Reading a minibinder interface through its substitutions

The binder covers a mostly helical, largely nonpolar surface with polar and charged residues around its rim. The surface belongs to an NADPH-dependent reductive aminase-like C-terminal domain-containing protein from Actinomycetes, and the sequence shown may be one domain of it. All structures and binding outcomes here are computed, not measured.

Target: MYGILDGFLQGTALLTAAGVDAAAFTPVASGGLATVASWLPGYARQIDEGAYAAADSTMDTHLAAIDHLVHESESLGVSTEFPRFVKALADRAIADGHGGNGYPALIEQFRKPAGDRP

Starting 91-residue minibinder: SISLAEYVNFFEAAYNNGSSELKSKSMDELIEFQIEALSPFTDADALRDFLKYLKQKAIDDVDDPDDEEKAKKIFIRLIRIFLLALAQLVQ

Structure prediction before any mutation:
């Protein structure tokens, strides 16, 4: 709940800042959540195997999209705290050599607290 | 097919570079283009309804009802913001 709803609230904040009603967005958002749920078995396999070869997009590709999100949030006057947090995790994953790996490699940043890095 | 993150990056680049492909499409053609690209990531009927809503918002936001190019520019800006909102949720 706390993560999925935050992503929805952040995305909805961008849209409402641009004059789009939250209620208009919700059917598309609900479909998007159903799609994400379908990806979880594949992510779980990669995590259990410890092998994060990109199936669809690399971490480098995701970071470029996250940067656009940060920039547009600033432009719309919406908080950047959440996308900057995601950016920091992606930056660390890339610094650890995961730039060519898929998004599930981000789990290694949750497993290894930032303060334990050499 | 491509990922949503790849599509976001593609659309941002096309918008920023003044792509002739985007310039040549009507707002209705842009709707169909989004549906083809985004139907793997959400419900296609919901997507069509939402894009029609965005198109009407863009048309209503133009002071001069004959300025179809300004309405299209607003519509494309709304599509960009929508793609980022969807990516924030889905990625």
């Amino acid at each position: 709940m706390y993560g999925i709803l935050d992503g929805f609230l952040q995305g909805t904040a961008l849209l409402t800042a641009a004059g789009v009603d939250a209620a208009a967005f919700t059917p598309v958002a609900s479909g998007g959540l159903a799609t994400v749920a379908s990806w979880l078995p594949g992510y779980a396999r990669q995590i259990d195997e410890g092998a994060y070869a990109a199936a669809d997009s690399t971490m480098d590709t995701h970071l470029a999209a996250i940067d656009h999100l940060v920039h547009e949030s600033e432009s719309l006057g919406v908080s950047t705290e959440f996308p900057r947090f995601v950016k920091a995790l992606a930056d660390r994953a890339i610094a650890d050599g995961h730039g060519g790996n898929g998004y599930p490699a981000l789990i290694e940043q949750f497993r290894k607290p930032a303060g334990d890095r050499p | 097919s491509i990922s949503l993150a790849e599509y976001v990056n593609f659309f941002e680049a096309a918008y920023n570079n003044g792509s002739s492909e985007l310039k040549s499409k009507s707002m209705d053609e842009l709707i169909e283009f989004q549906i083809e690209a985004l139907s793997p990531f959400t419900d296609a009927d919901a997507l069509r309804d939402f894009l029609k809503y965005l198109k009407q918002k863009a048309i209503d936001d133009v002071d001069d009802p004959d300025d179809e190019e300004k309405a299209k520019k607003i519509f494309i800006r709304l599509i960009r913001i929508f793609l980022l909102a969807l990516a924030q949720l889905v990625q």

Each design is compared with its parent, the best design up to that point. Substitutions are always in the binder.

If S3E+E12R+I81S were the only difference from the starting design, would binding remain the same? Prediction: no, it would decrease. In the binder's helix 5, I81 lies against target L14, L15, A18 and L76, and serine gives up that nonpolar cover, keeping only a hydrogen bond to target E72. Near the binder's N-terminus, E3 brings a like charge close to target D56. Either cost could outweigh the new salt bridge from R12 to target E72.

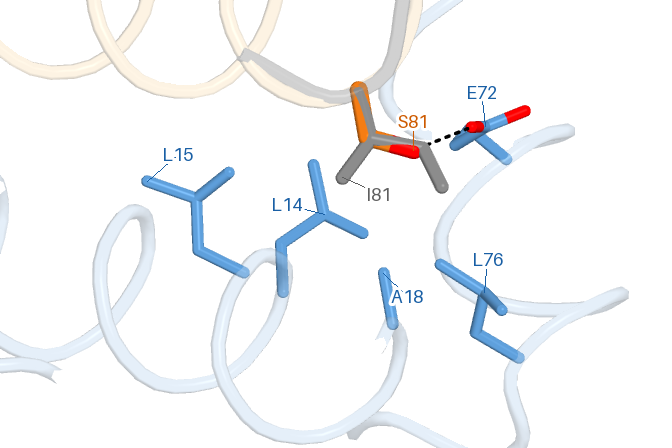
I81S near target L14, L15, A18, E72 and L76, with the old side chain gray, the new one orange and target residues blue. The close-ups each come from a single predicted structure, whose polar contacts are dashed; the text follows the consensus of the predictions, so the two can differ.

What does L78W+L89V do to complex formation? Prediction: it is about unaffected, so the parent stays. Both positions are in helix 5. Valine retains L89's contacts with target F8, A29 and L33 and adds F25. Tryptophan replaces a marginal leucine contact, meeting target V20 and hydrogen bonding to the A18 backbone, yet the pair brings no net gain.

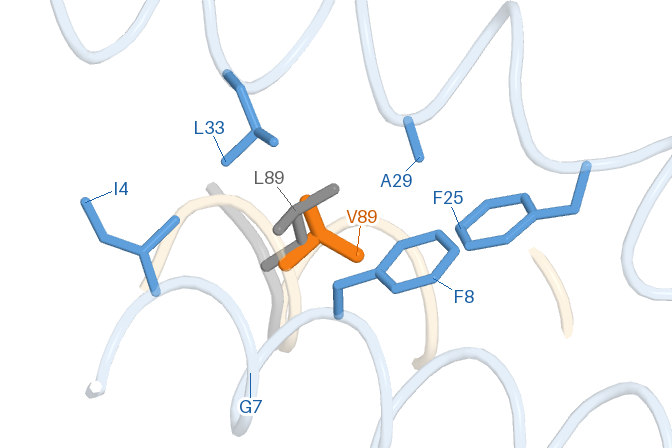
L89V near target F8, F25, A29 and L33.

Does F41Q+A85I make the binder stick better? Prediction: no, it makes binding worse. In helix 3, glutamine keeps the backbone hydrogen bond to target T35 but loses F41's contact with target W39. Binder A85 faces target G11 and L15. Isoleucine also reaches L14 and F25 there, but binder I81 loses target L14 and L15, which suggests crowding.

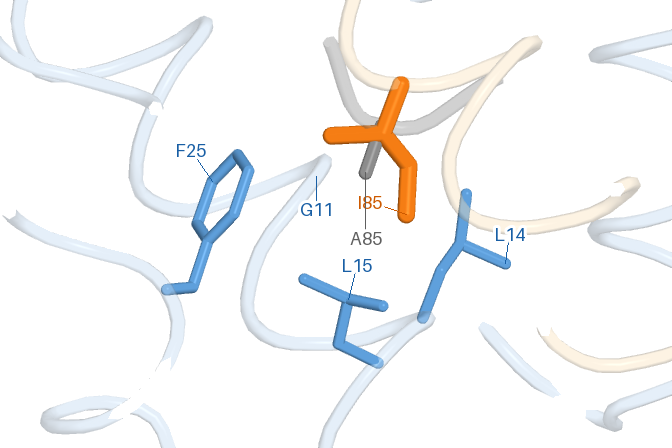
A85I near target G11, L14, L15 and F25.

How should N9F+L86F rank against the parent in binding? Prediction: below it. N9, in helix 1, hydrogen bonds to the target backbone at T61 and A65. A phenyl ring cannot do this and merely rests on target A64. That loss plausibly outweighs the contacts F86 gains with target V28 and G32.

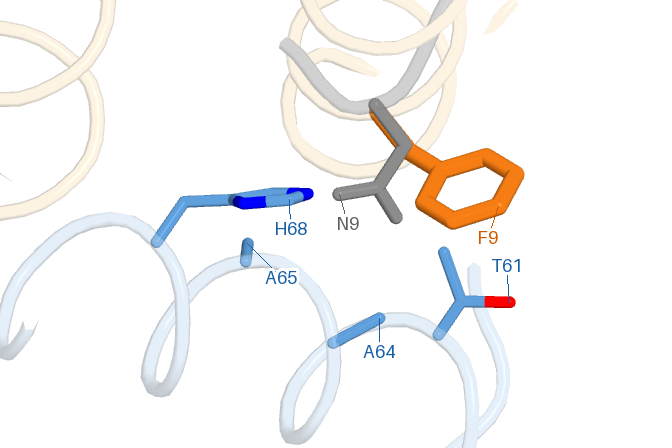
N9F near target T61, A64, A65 and H68.

Is E12D+A46V enhancing, neutral or detrimental for affinity? Prediction: neutral. The shorter acid in helix 1 stays on target H68 and adds a hydrogen bond, while valine in helix 4 covers target P27 and V28 as alanine does. Nearby, binder F41 gains contacts and T42 loses some, perhaps an even trade.

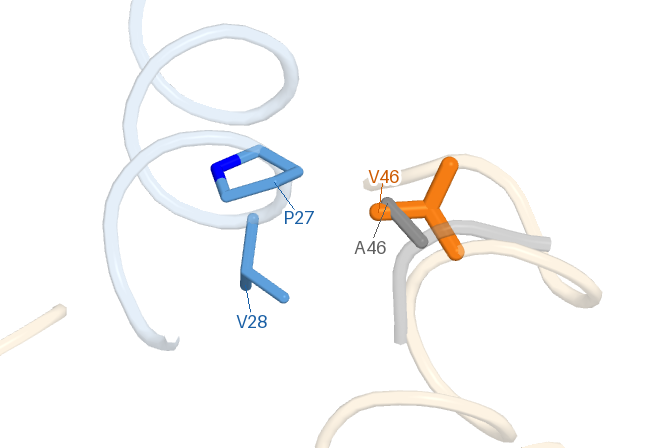
A46V near target P27 and V28.

With Y53K+L54Y+K57L as the only change, would binding hold steady? Prediction: no, it would decrease. In the parent, this stretch of helix 4 grips a target loop: Y53 hydrogen bonds to target D21 and K57 to the target G19 backbone. Their replacements lose these bonds and only graze the surface. Y54 reaches target L15, apparently too little compensation.

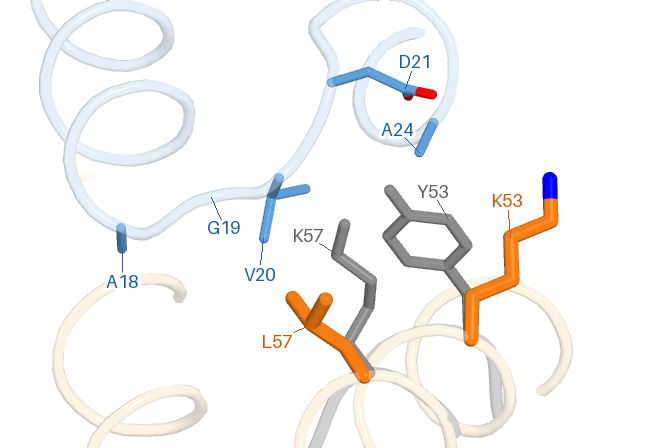
Y53K and K57L near target G19, V20, D21 and A24.

How does R80H+Q91P affect complex formation? Prediction: it is favored, and this design becomes the parent. Proline settles the binder's C-terminus against target Y103, which glutamine only brushes. Histidine gives up R80's salt bridge to target E72, but binder R77 takes it over, and binder E6 gains contacts with target S57 and T61. A rigid, nonpolar tip may help, although the substitutions are not separated.

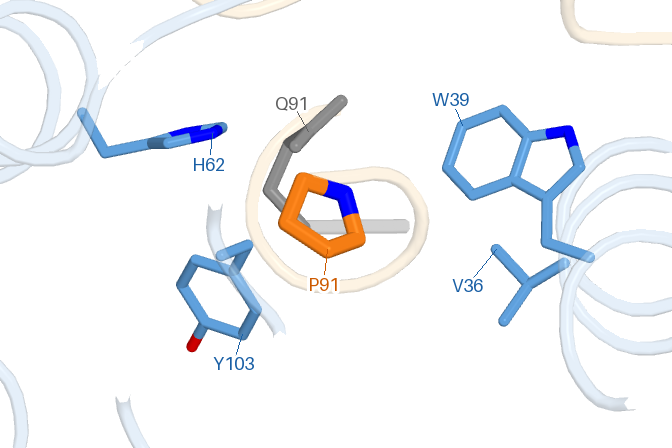
Q91P near target V36, W39, H62 and Y103.

Would S3A+A85F tighten the binder's hold? Prediction: no, it loosens it. Alanine removes S3's hydrogen bond to target S57. F85 extends to target F8 and A29, while binder F82 loses target F25. As with isoleucine, bulk opposite target G11 seems to displace neighbors, so more contacts need not mean a better fit.

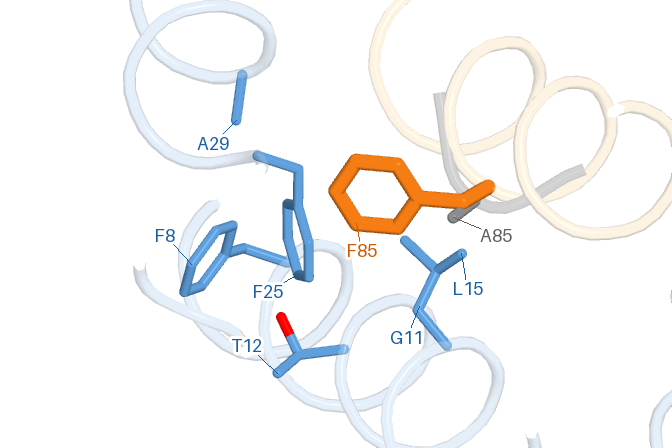
A85F near target F8, G11, L15, F25 and A29.

Where does F50L+A71V rank in binding? Prediction: level with the parent. Leucine in helix 4 keeps target A24 and V28 but releases V20 and F25. Binder Y53 and L89 pick those up, which may explain the tolerance. Position 71 has no lasting target contact with either side chain.

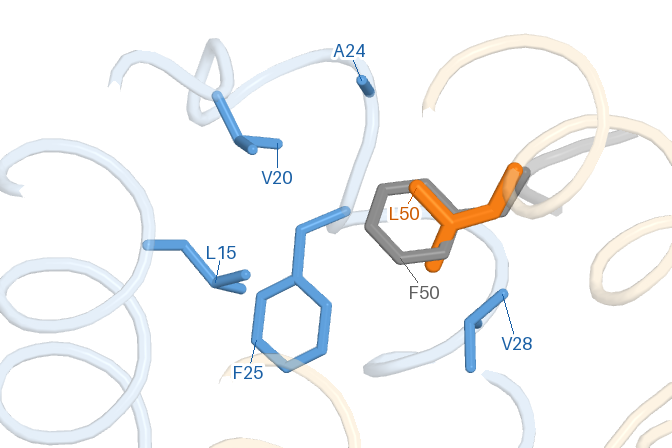
F50L near target V20, A24, F25 and V28.

How would you classify the effect of E6Q+F41R+L86V on affinity? Prediction: detrimental. Arginine preserves F41's contacts with target T35 and W39 and adds a salt bridge to D56, and V86 meets target F25. However, Q6 loses the hydrogen bond to target S57, binder P91 leaves target Y103, and binder E12 comes near the like charge of target E72. No single cause stands out.

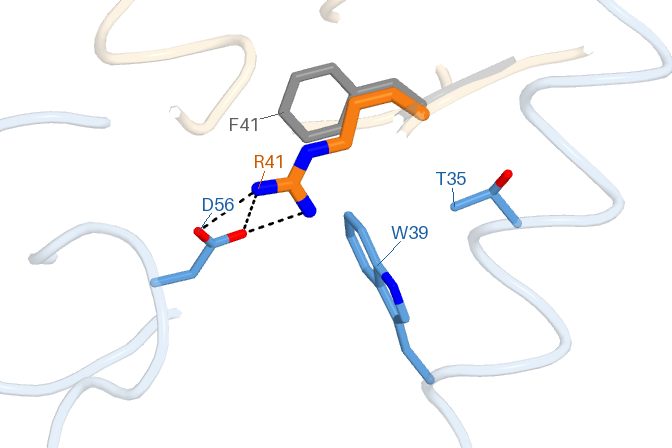
F41R near target T35, W39 and D56.

If only N9S+L86F+P91Q differed from the parent, would binding stay the same? Prediction: no, it would fall sharply. Serine is polar but seemingly too short to make N9's bonds to the target backbone. Restoring Q91 trades target Y103 for H62, and binder V90 loses target W39. F86 again meets target V28 and G32, so the damage probably lies at positions 9 and 91.

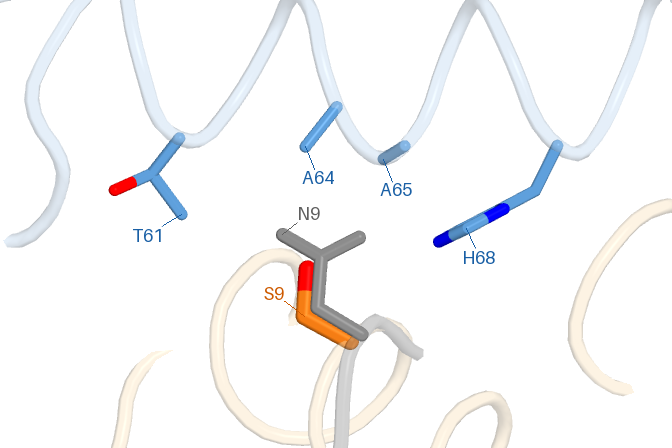
N9S near target T61, A64, A65 and H68.

What becomes of complex formation with E12N+L54W? Prediction: it is strongly disfavored. N12 hydrogen bonds to target H68, much as the tolerated aspartate does. W54 adds target L15 to leucine's contact with V20, but neighboring Y53 loses its hydrogen bonds to target D21. The large ring may disturb the binder's grip on that loop.

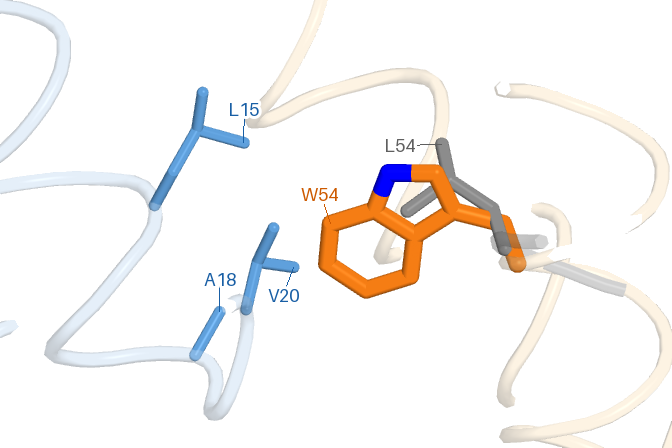
L54W near target L15, A18 and V20.

Does Y15F+F41H help the binder stick? Prediction: no, binding stays roughly where it is. Position 15 makes no stable target contact. Histidine keeps the backbone bond to target T35 and loses W39, which binder P91 now touches. Glutamine loses the same contact, so that loss alone may not explain the earlier decline.

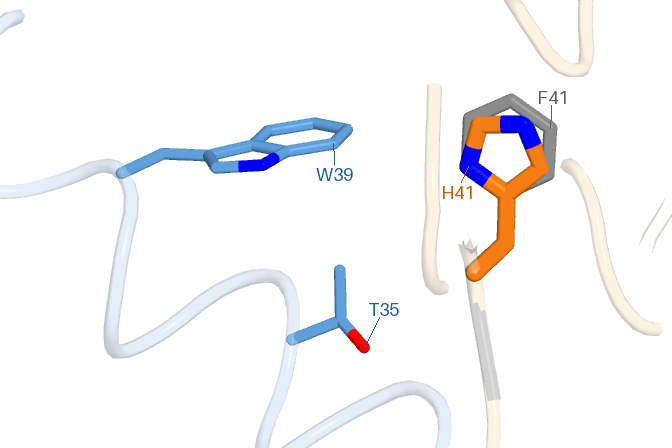
F41H near target T35 and W39.

How should E6A+L54M rank in binding? Prediction: level with the parent. Alanine drops E6's hydrogen bond to target S57 and its hold on T61, and methionine only skims target V20. These contacts appear dispensable, and a flexible chain at 54 seems easier to accommodate than a large ring.

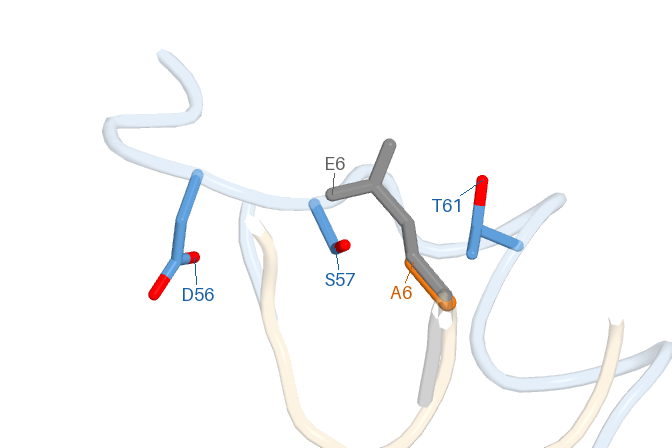
E6A near target D56, S57 and T61.

Is A5H+N9T+L78I enhancing, neutral or detrimental for affinity? Prediction: detrimental. H5 adds a hydrogen bond to target H62, and position 78 remains peripheral. Threonine, however, loses all of N9's target contacts. Every replacement of this asparagine accompanies a decline, which points to its amide's length and geometry.

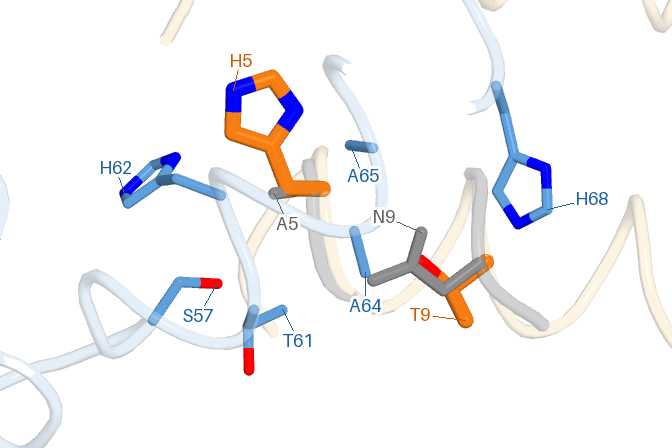
A5H and N9T near target T61, H62, A64 and A65.

Would binding be unchanged by F50H+R77I+L84Y? Prediction: no, it would drop steeply. H50 hydrogen bonds to the target A24 backbone but loses V20 and puts a polar ring on a greasy patch. I77 removes the salt bridge to target E72, and Y84 loses leucine's contact with target L69. All could contribute.

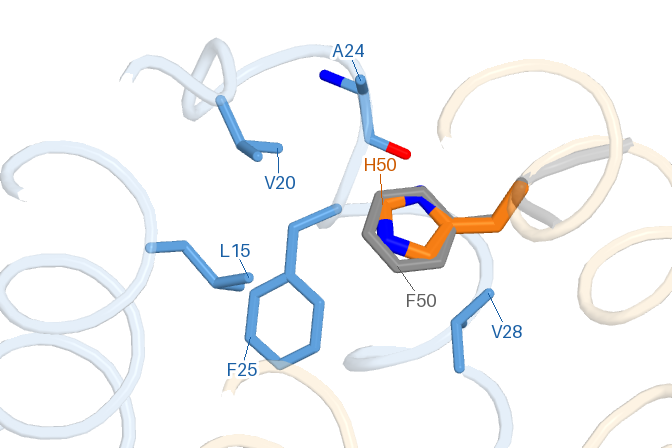
F50H near target V20, A24, F25 and V28.

What does I81V+L89M mean for complex formation? Prediction: little change. Unlike serine, valine at 81 maintains contact with target L14, L15 and L76, and it adds A18. Methionine holds L89's partners and reaches target F25. Staying hydrophobic appears to matter more than exact shape.

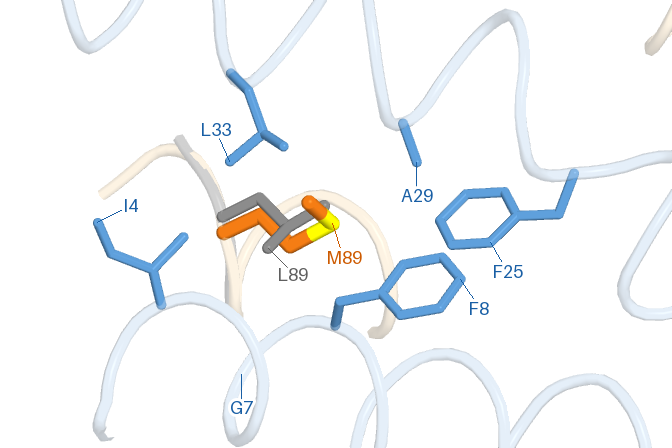
L89M near target F8, F25, A29 and L33.

Does L47I+K73E+L89F make the binder hold on better? Prediction: no, binding is about the same. Position 47 still only brushes target V28, and 73 stays off the interface. F89 adds target G7 and F25 to leucine's contacts, so this pocket seems roomy without rewarding extra bulk.

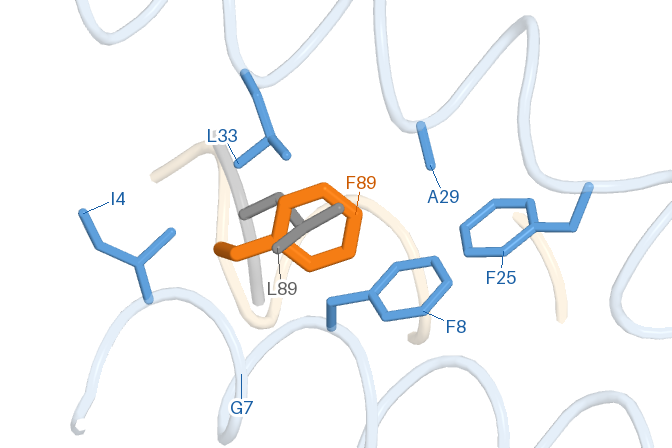
L89F near target G7, F8, F25, A29 and L33.

Where should E12S+L86F+Q88L rank in binding? Prediction: above the parent, so it is carried forward. In helix 5, L88 keeps glutamine's contacts with target G7, Q10 and L69 and adds the target's F82, plausibly a better match for a largely nonpolar site. F86 covers target V28 and G32, where leucine hardly reaches. S12 stays on target H68 and removes an acid near target E72. Credit cannot be divided, and L86F also appears in two weaker designs, both lacking N9.

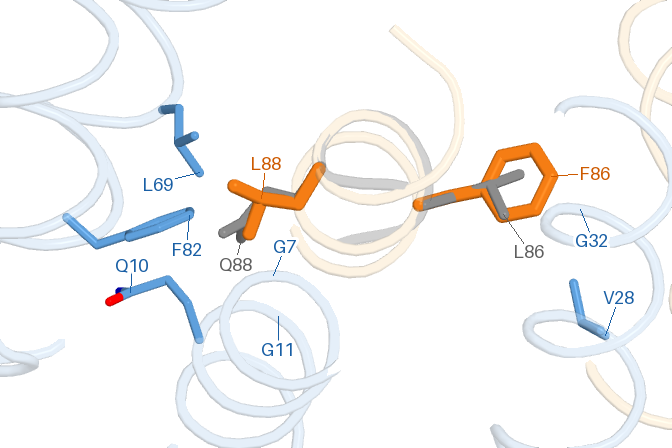
Q88L and L86F near target G7, Q10, V28, G32, L69 and F82.

This design, the start plus E12S+R80H+L86F+Q88L+Q91P, is the best overall. It is predicted to bind better than the start, with a confidently modelled interface.

Final sequence: SISLAEYVNFFSAAYNNGSSELKSKSMDELIEFQIEALSPFTDADALRDFLKYLKQKAIDDVDDPDDEEKAKKIFIRLIHIFLLAFALLVP

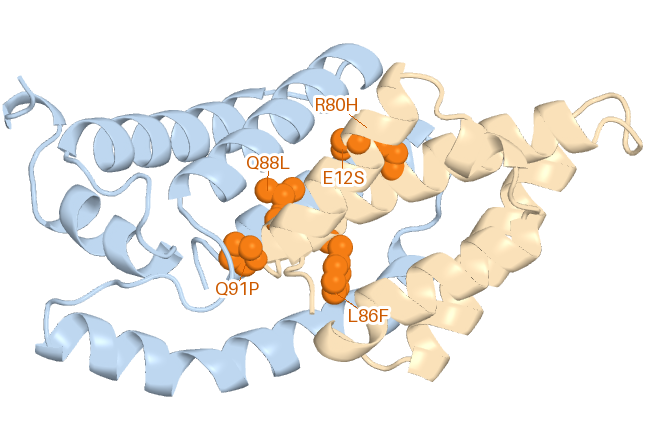
The final complex, with the target pale blue, the binder pale orange and side chains that differ from the start as orange spheres.

The predictions favor a hydrophobic helix 5 on this target: isoleucine or valine at binder 81, leucine at 84 and 88, a small alanine at 85, phenylalanine at 86, and any of several nonpolar side chains at 89, followed by proline at 91. Helix 4 does best with phenylalanine or leucine at 50 and leucine or methionine at 54. Around that core, the predictions favor keeping the binder's hydrogen bonds from N9 to the target T61 and A65 backbone, from Y53 to target D21, from K57 to target G19 and from S3 to target S57. They argue against bulk at 85, large rings at 54, polar side chains at 50 or 81, and a new acid beside target D56. Because the substitutions come in groups, each of these preferences is an inference.